The target is a bacterial DUF433 domain-containing protein.

Target sequence: MRKSRVGKHLVIDPAICHGQLTFAGTRIPVQAVLTFLKMGYSMDRLLSEWPELRREAIEEAVELAAEALLERYPPALTP

Starting antibody Fv, numbered sequentially along the heavy (H:) and light (L:) chains, with target residues left unprefixed: VH: QVQLQESGAELVRPGASVKLSCKASGYSITSNTMNWVKQRPGQGLEWIGNIIPKFGFINYNQKFKDKATLTVDKSSNTAYIQLSSPTSEDSAVYYCTRLEDQIVYWGQGTTLTVSA VL: DIQLTQSPALMSASPGEKVTMTCSASSSDYWMYWYQQKPRSSPKPWIYLTSNLESGVPARFSGSGSGTSYSLTISSMEAEDAATYYCQQLGIKLSTFGGGTKLELK

In silico complex, binder last:
């Protein structure tokens, strides 16, 4: 699989984290950041722990995750 | 219920590498962060480091990066701390702790004694 | 990197007195935890996320704080509260304990 960009700030690179979705220019998996958000760590804490991350990159990851979820489970049309 | 079962007390000679264990029950060790904490007799608590197996993260307190090696064995659901070249300064109680979301669970501690 | 300073290192209180000890951080936005430890015993989780009491902790205890300043308060000292209390900031890549406040019964 070739390297591919996802949105503005994310990338899939076969050479990085076994081809997981990562933040471009880093080796940080998107799944890790989403997991820490779910645990309750604030955006400011994440940015302080990983200075190489950008707020807008994390926001894009959250938006894409929400879009993917709704694509898989779209709002129901009345049965 | 989550339980952390640490290995029994150890007595080792200086320089003889030692490996302490922390077996998890009630959850997979790969699902959460595992921390290690040191306390010398009559002294405070020191954070040694952690391992986050799901993402392959291992982090060390700078003080311990050349002393401690943290690993996990997924098949036995056990976390380990290996101490290289032990000296009397390494005699302490070692705790494993587990962070589940916002709650910290502690093991009972393992006393390590490095003989003179 | 991250430093936690507990104050005072040692204090005494008579039964019934209000006790306040502090934990100062070098930066802000921490998950702050508190532990009680009595001699020859392992540390016991006491307060998590600044202000939440662990199960079994007496209601006379409270935790508060934000930013760089956190405190543990006992509204009315009891003999069983004599112990050493540690704060901990619980980060993702780094965690730090304070040096402890030893609370003695006067």

All structures and binding effects described here come from computer modelling, not from measurement.

The first candidate combines L:D29→A with L:I92→L and ranks far lower than the starting design. In CDR-L1, L:D29 originally hydrogen-bonds to S42 and R45, while L:I92 in CDR-L3 nestles among F36, Y41, E49 and W50. Alanine gives up the polar side chain and leucine moves the branch point, but the model cannot place this binder reliably, so the new contacts are unknown.

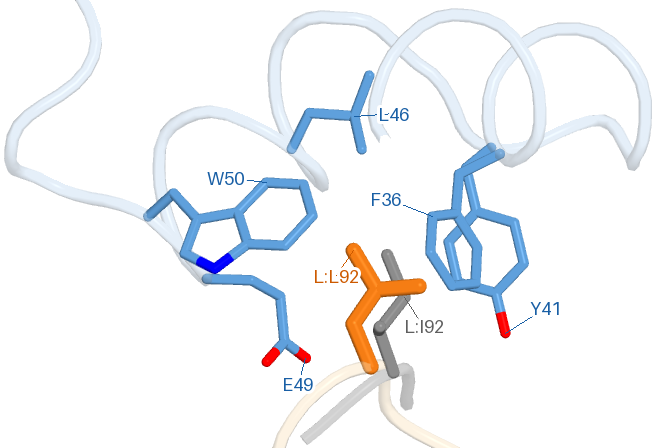
L:I92→L beside F36, Y41, L46, E49 and W50, with the old side chain in gray, the new one in orange and target residues in blue. The close-ups each come from a single predicted structure, whose polar contacts are dashed; only those that persist from model to model count as bonds in the text.

With H:D101→L and L:I92→L, predicted affinity is much lower. L:L92 keeps the isoleucine's contacts. In CDR-H3, however, H:L101 trades a salt bridge with K38 for contact with M39, G40 and Y41, and H:L99 loses M39. The missing charge pair is a plausible cause, though the edits are not separated.

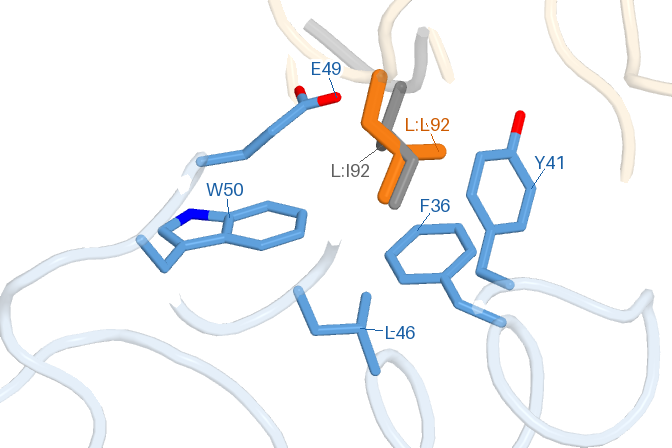
L:I92→L among F36, Y41, L46, E49 and W50.

Pairing H:D101→V with L:D29→E gives a candidate predicted to bind worse. Valine cannot pair with K38 and only grazes M39. L:E29 forms a salt bridge with R45 but gives up the aspartate's hydrogen bonds, so the new charge pair apparently does not cover the losses.

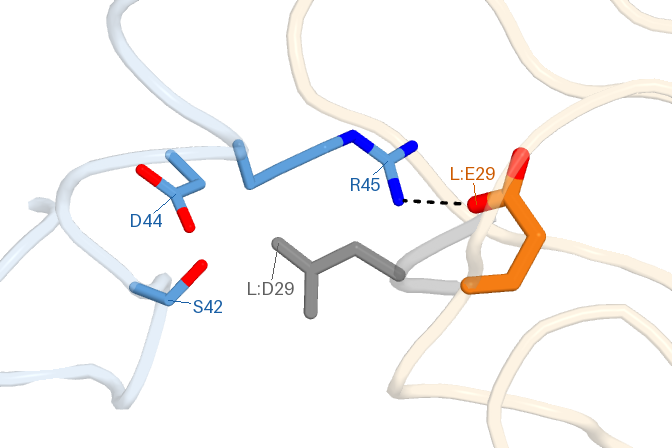
L:D29→E near S42, D44 and R45.

The modelled interface deteriorates sharply with H:I52→R and L:Y30→P. In CDR-H2, arginine still lies against F36, bringing a charge to a hydrophobic contact. Proline loses most of the tyrosine's contact with R45 and may constrain CDR-L1, where L:D29 drops its hydrogen bond to the R45 backbone.

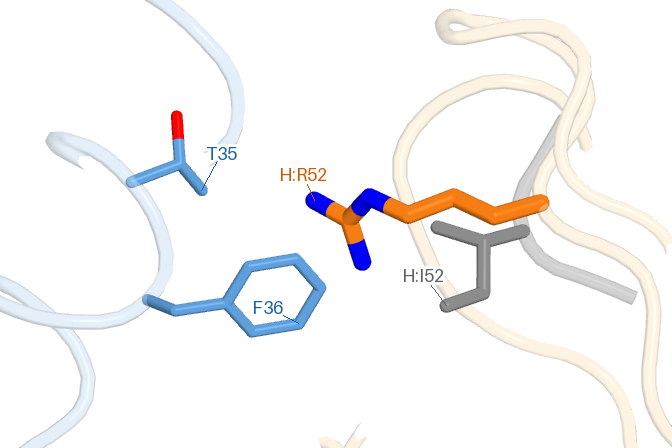
H:I52→R beside T35 and F36.

A candidate carrying H:D101→E and L:Y30→L ranks higher. Glutamate keeps the K38 salt bridge, and its extra methylene may let it reach the lysine more comfortably. Leucine only brushes R45, which suggests the tyrosine's packing is dispensable. H:F57 also loses F36 and L:D29 loses hydrogen bonds, so the contacts do not clearly explain the gain. Both edits are carried forward in the best design so far.

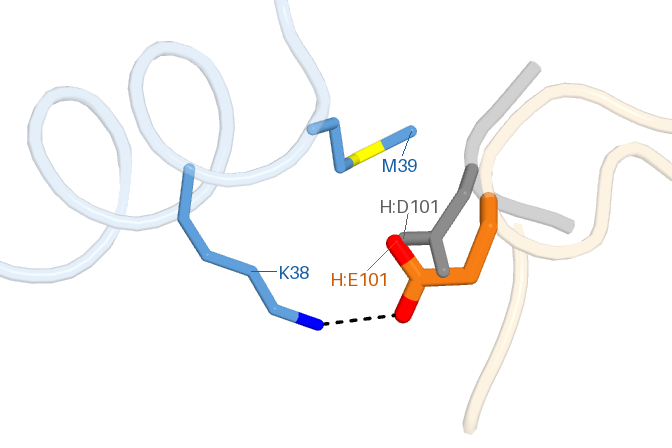
H:D101→E near K38 and M39.

H:F55→L together with H:F57→L is predicted to bind much more weakly. In CDR-H2, H:L55 still meets Q31, A32, T35 and F36 on the target helix. H:L57 loses P29 and W50 and scarcely reaches A32, suggesting that this patch needs the breadth of an aromatic ring.

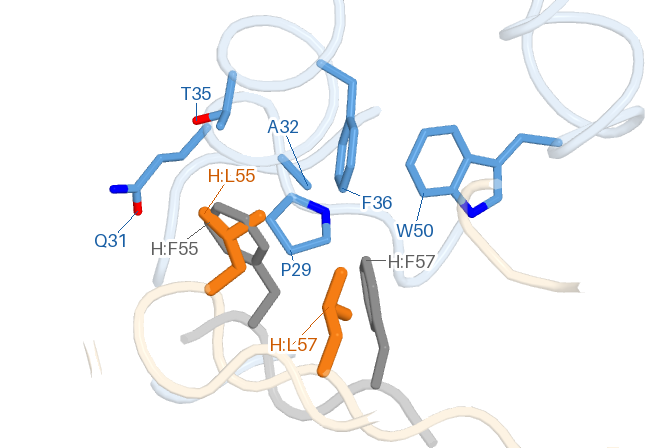
H:F55→L and H:F57→L facing P29, Q31, A32, T35, F36 and W50.

Next come L:L90→P and L:G91→L, which rank far lower. Before these CDR-L3 edits, the L:L90 backbone hydrogen-bonds to Y41, and L:G91 lies lightly against Y41, R45 and E49. Proline restricts the backbone and leucine adds bulk, so either could distort the loop, but the new pose is too uncertain to tell.

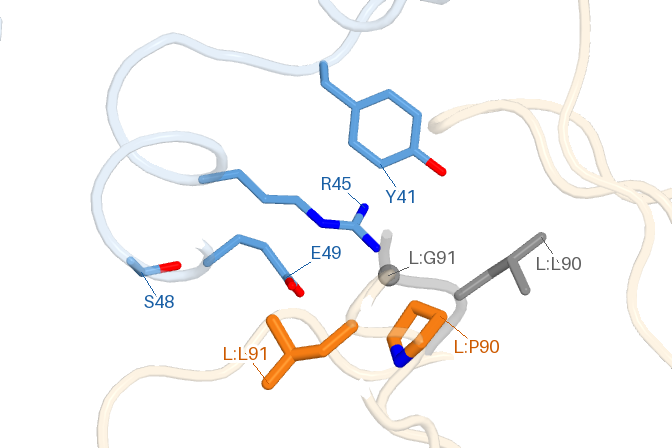
L:L90→P and L:G91→L near Y41, R45, S48 and E49.

Predicted affinity is far lower with L:D29→Y and L:L90→F. Tyrosine removes the like-charge pairing with D44 and rests against R45 in place of a backbone hydrogen bond, while L:F90 keeps the bond to Y41. Elsewhere H:F55 loses T35 and F36, and H:L99 loses M39. The added bulk may unseat the heavy chain.

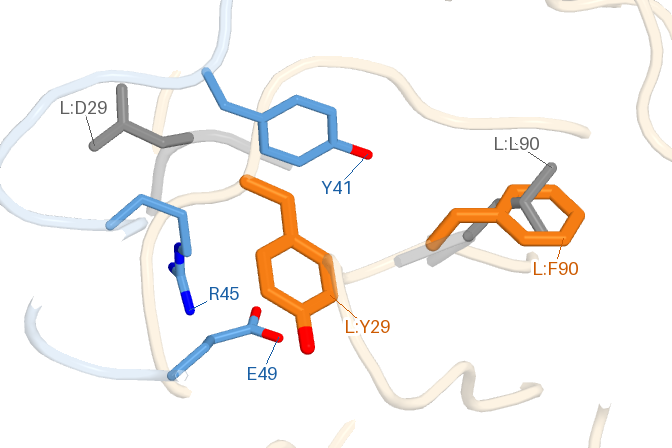
L:D29→Y and L:L90→F near Y41, R45 and E49, with the old binder laid onto the new pose.

The combination of H:L99→W and L:D29→R ranks far lower. Tryptophan exchanges the leucine's contact with M39 for a backbone hydrogen bond to Y41. Arginine might seem to complement D44, yet it finds no lasting partner. The binder shifts, taking H:E101 from K38 to Y41 and S42 and pulling H:F57 off P29 and A32, which probably outweighs the new bonds.

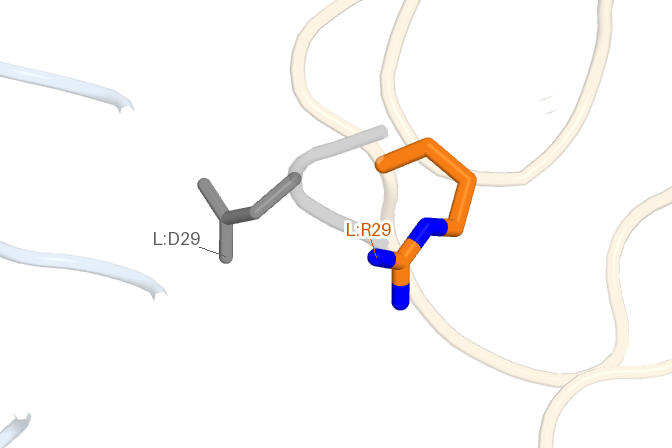
L:D29→R, with the old binder laid onto the new pose and no target residue close enough to be drawn.

With H:E101→D and L:L90→N, the modelled interface deteriorates greatly. The shorter acid no longer holds K38, and the backbone hydrogen bond at L:90 moves from Y41 to R45. H:F55 loses F36 and H:L99 loses M39. Aspartate reaches K38 in the starting design, so a change in seating may matter as much as its length.

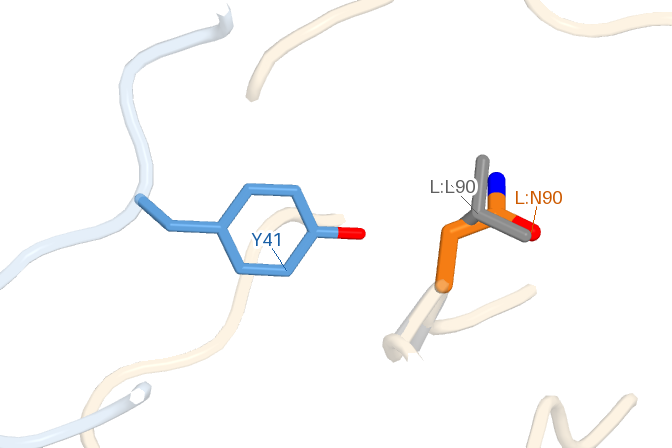
L:L90→N beside Y41.

H:F57→A with L:L90→S is predicted to bind far worse. Alanine removes the ring that covers P29, A32 and W50, and serine replaces a leucine that may support the loop's bond to Y41. No dependable pose emerges to show which loss matters more.

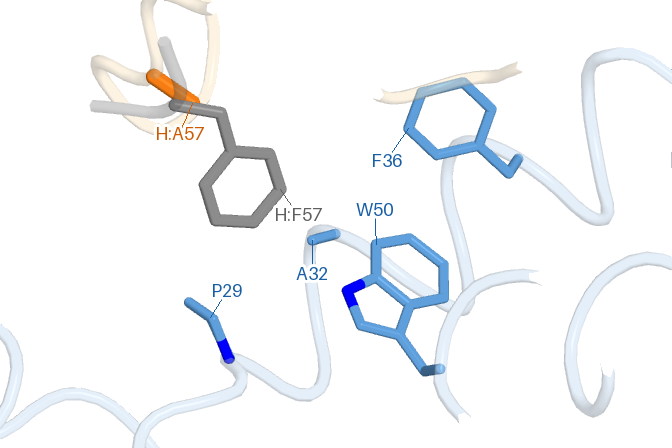
H:F57→A opposite P29, A32, F36 and W50.

The candidate with H:E101→F and L:G91→A also ranks much lower. Phenylalanine cannot form the K38 salt bridge, and even a methyl group could crowd the glycine's place by Y41, R45 and E49. Both explanations are tentative because the binder's placement is uncertain.

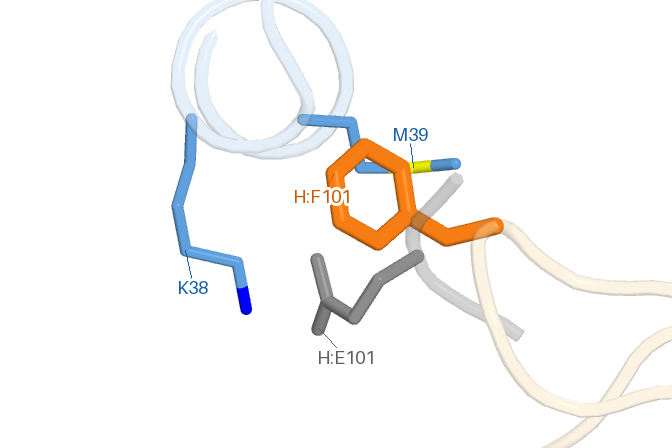
H:E101→F near K38 and M39.

For L:I92→V with L:L94→Q, predicted affinity is higher. Valine retains F36, Y41, W50 and the backbone hydrogen bond to E49, though it no longer packs against E49. Where leucine only skimmed R45 and E49, L:Q94 hydrogen-bonds to both through its backbone, and H:F57 regains F36. CDR-L3 may simply sit better along this charged helix. Both edits join the best design so far.

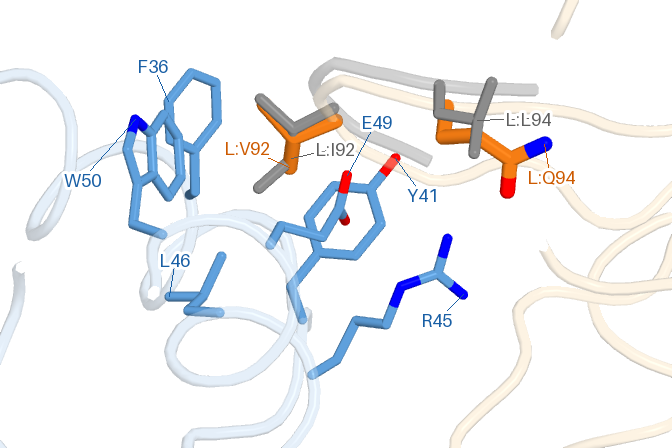
L:I92→V and L:L94→Q alongside F36, Y41, R45, L46, E49 and W50.

Introducing H:L99→V and L:W31→L gives a candidate predicted to bind much more weakly. H:V99 hardly reaches M39, and L:L31 in CDR-L1 keeps G40 and Y41 but loses M39. Shrinking both side chains uncovers the methionine, a likely cost, and the CDR-H2 phenylalanines lose contacts too.

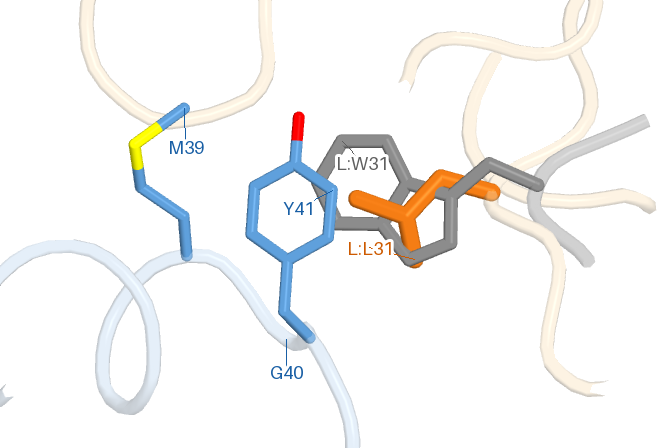
L:W31→L beside M39, G40 and Y41.

L:D29→H paired with L:G91→M ranks far lower. Histidine relieves the like charge near D44 but has little contact with R45. Methionine lies against R45 and E49, while L:Q89 and L:Q94 lose their hydrogen bonds to R45 and L:L90 loses its bond to Y41. Filling the glycine's space seems to disrupt the surrounding bonds.

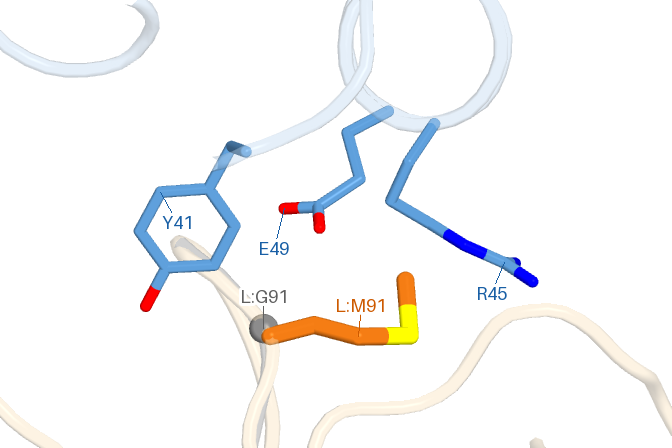
L:G91→M against Y41, R45 and E49.

The modelled interface deteriorates markedly under H:E101→D and L:L90→F. Aspartate makes only a glancing contact with K38, the L:90 backbone bond switches from Y41 to R45, and both CDR-H2 phenylalanines lose F36. This resembles the pairing of H:D101 with L:N90, and again neither edit is isolated.

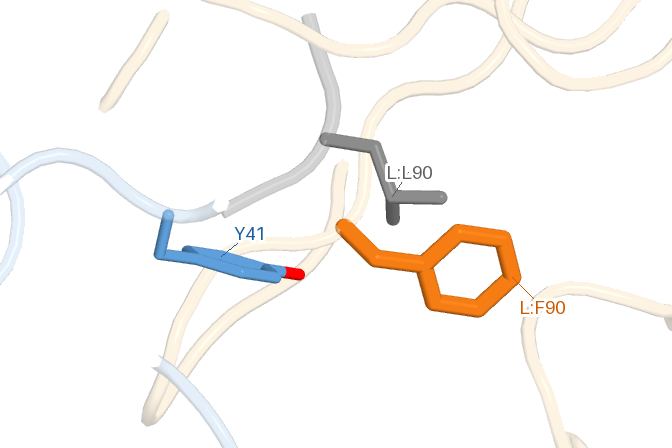
L:L90→F beside Y41.

With H:I58→T and L:V92→I, predicted affinity is essentially unchanged. H:58 in CDR-H2 has no persistent target contact as either residue. Isoleucine adds contact with L46 and E49, but H:F57 loses F36 and the hydrogen bonds around R45 rearrange. Either β-branched residue seems acceptable at L:92, which hints that L:Q94 contributes to the earlier gain. Neither edit is kept.

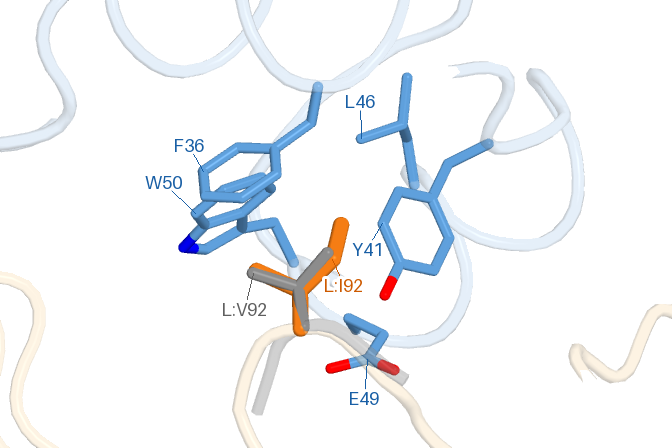
L:V92→I among F36, Y41, L46, E49 and W50.

The best design overall carries H:D101→E, L:Y30→L, L:I92→V and L:L94→Q. It is predicted to bind better than the start, with a confidently modelled interface.

Final sequence: VH: QVQLQESGAELVRPGASVKLSCKASGYSITSNTMNWVKQRPGQGLEWIGNIIPKFGFINYNQKFKDKATLTVDKSSNTAYIQLSSPTSEDSAVYYCTRLEEQIVYWGQGTTLTVSA VL: DIQLTQSPALMSASPGEKVTMTCSASSSDLWMYWYQQKPRSSPKPWIYLTSNLESGVPARFSGSGSGTSYSLTISSMEAEDAATYYCQQLGVKQSTFGGGTKLELK

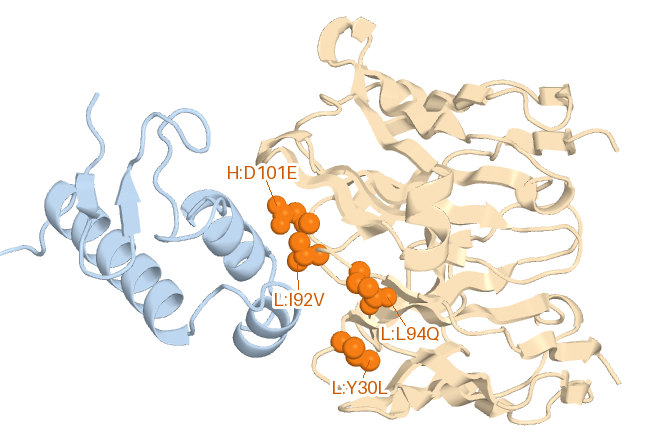
The whole final complex, with the target in pale blue, the binder in pale orange and side chains that differ from the start as orange spheres.

Because every candidate changes two residues, preferences at single positions remain inferences. The predictions favor aromatic rings at H:55 and H:57 over the patch running from P29 to F36 and W50, with valine or isoleucine at L:92 against F36, Y41 and W50. They favor covering M39 with H:L99 and L:W31, and meeting K38 with an acid at H:101, glutamate in the best design. Along Y41, R45 and E49, they favor an intact set of CDR-L3 hydrogen bonds, from L:Q89 and the backbones of L:L90, L:V92, L:K93 and L:Q94, with glycine at L:91.

The changes to avoid are those that recur in lower-ranked candidates: removing the acid at H:101, shrinking H:F57, placing leucine at L:92, and replacing H:L99, L:L90 or L:G91. L:D29 looks like an obvious position to fix because it sits near D44, yet every candidate that replaces it is predicted to bind worse.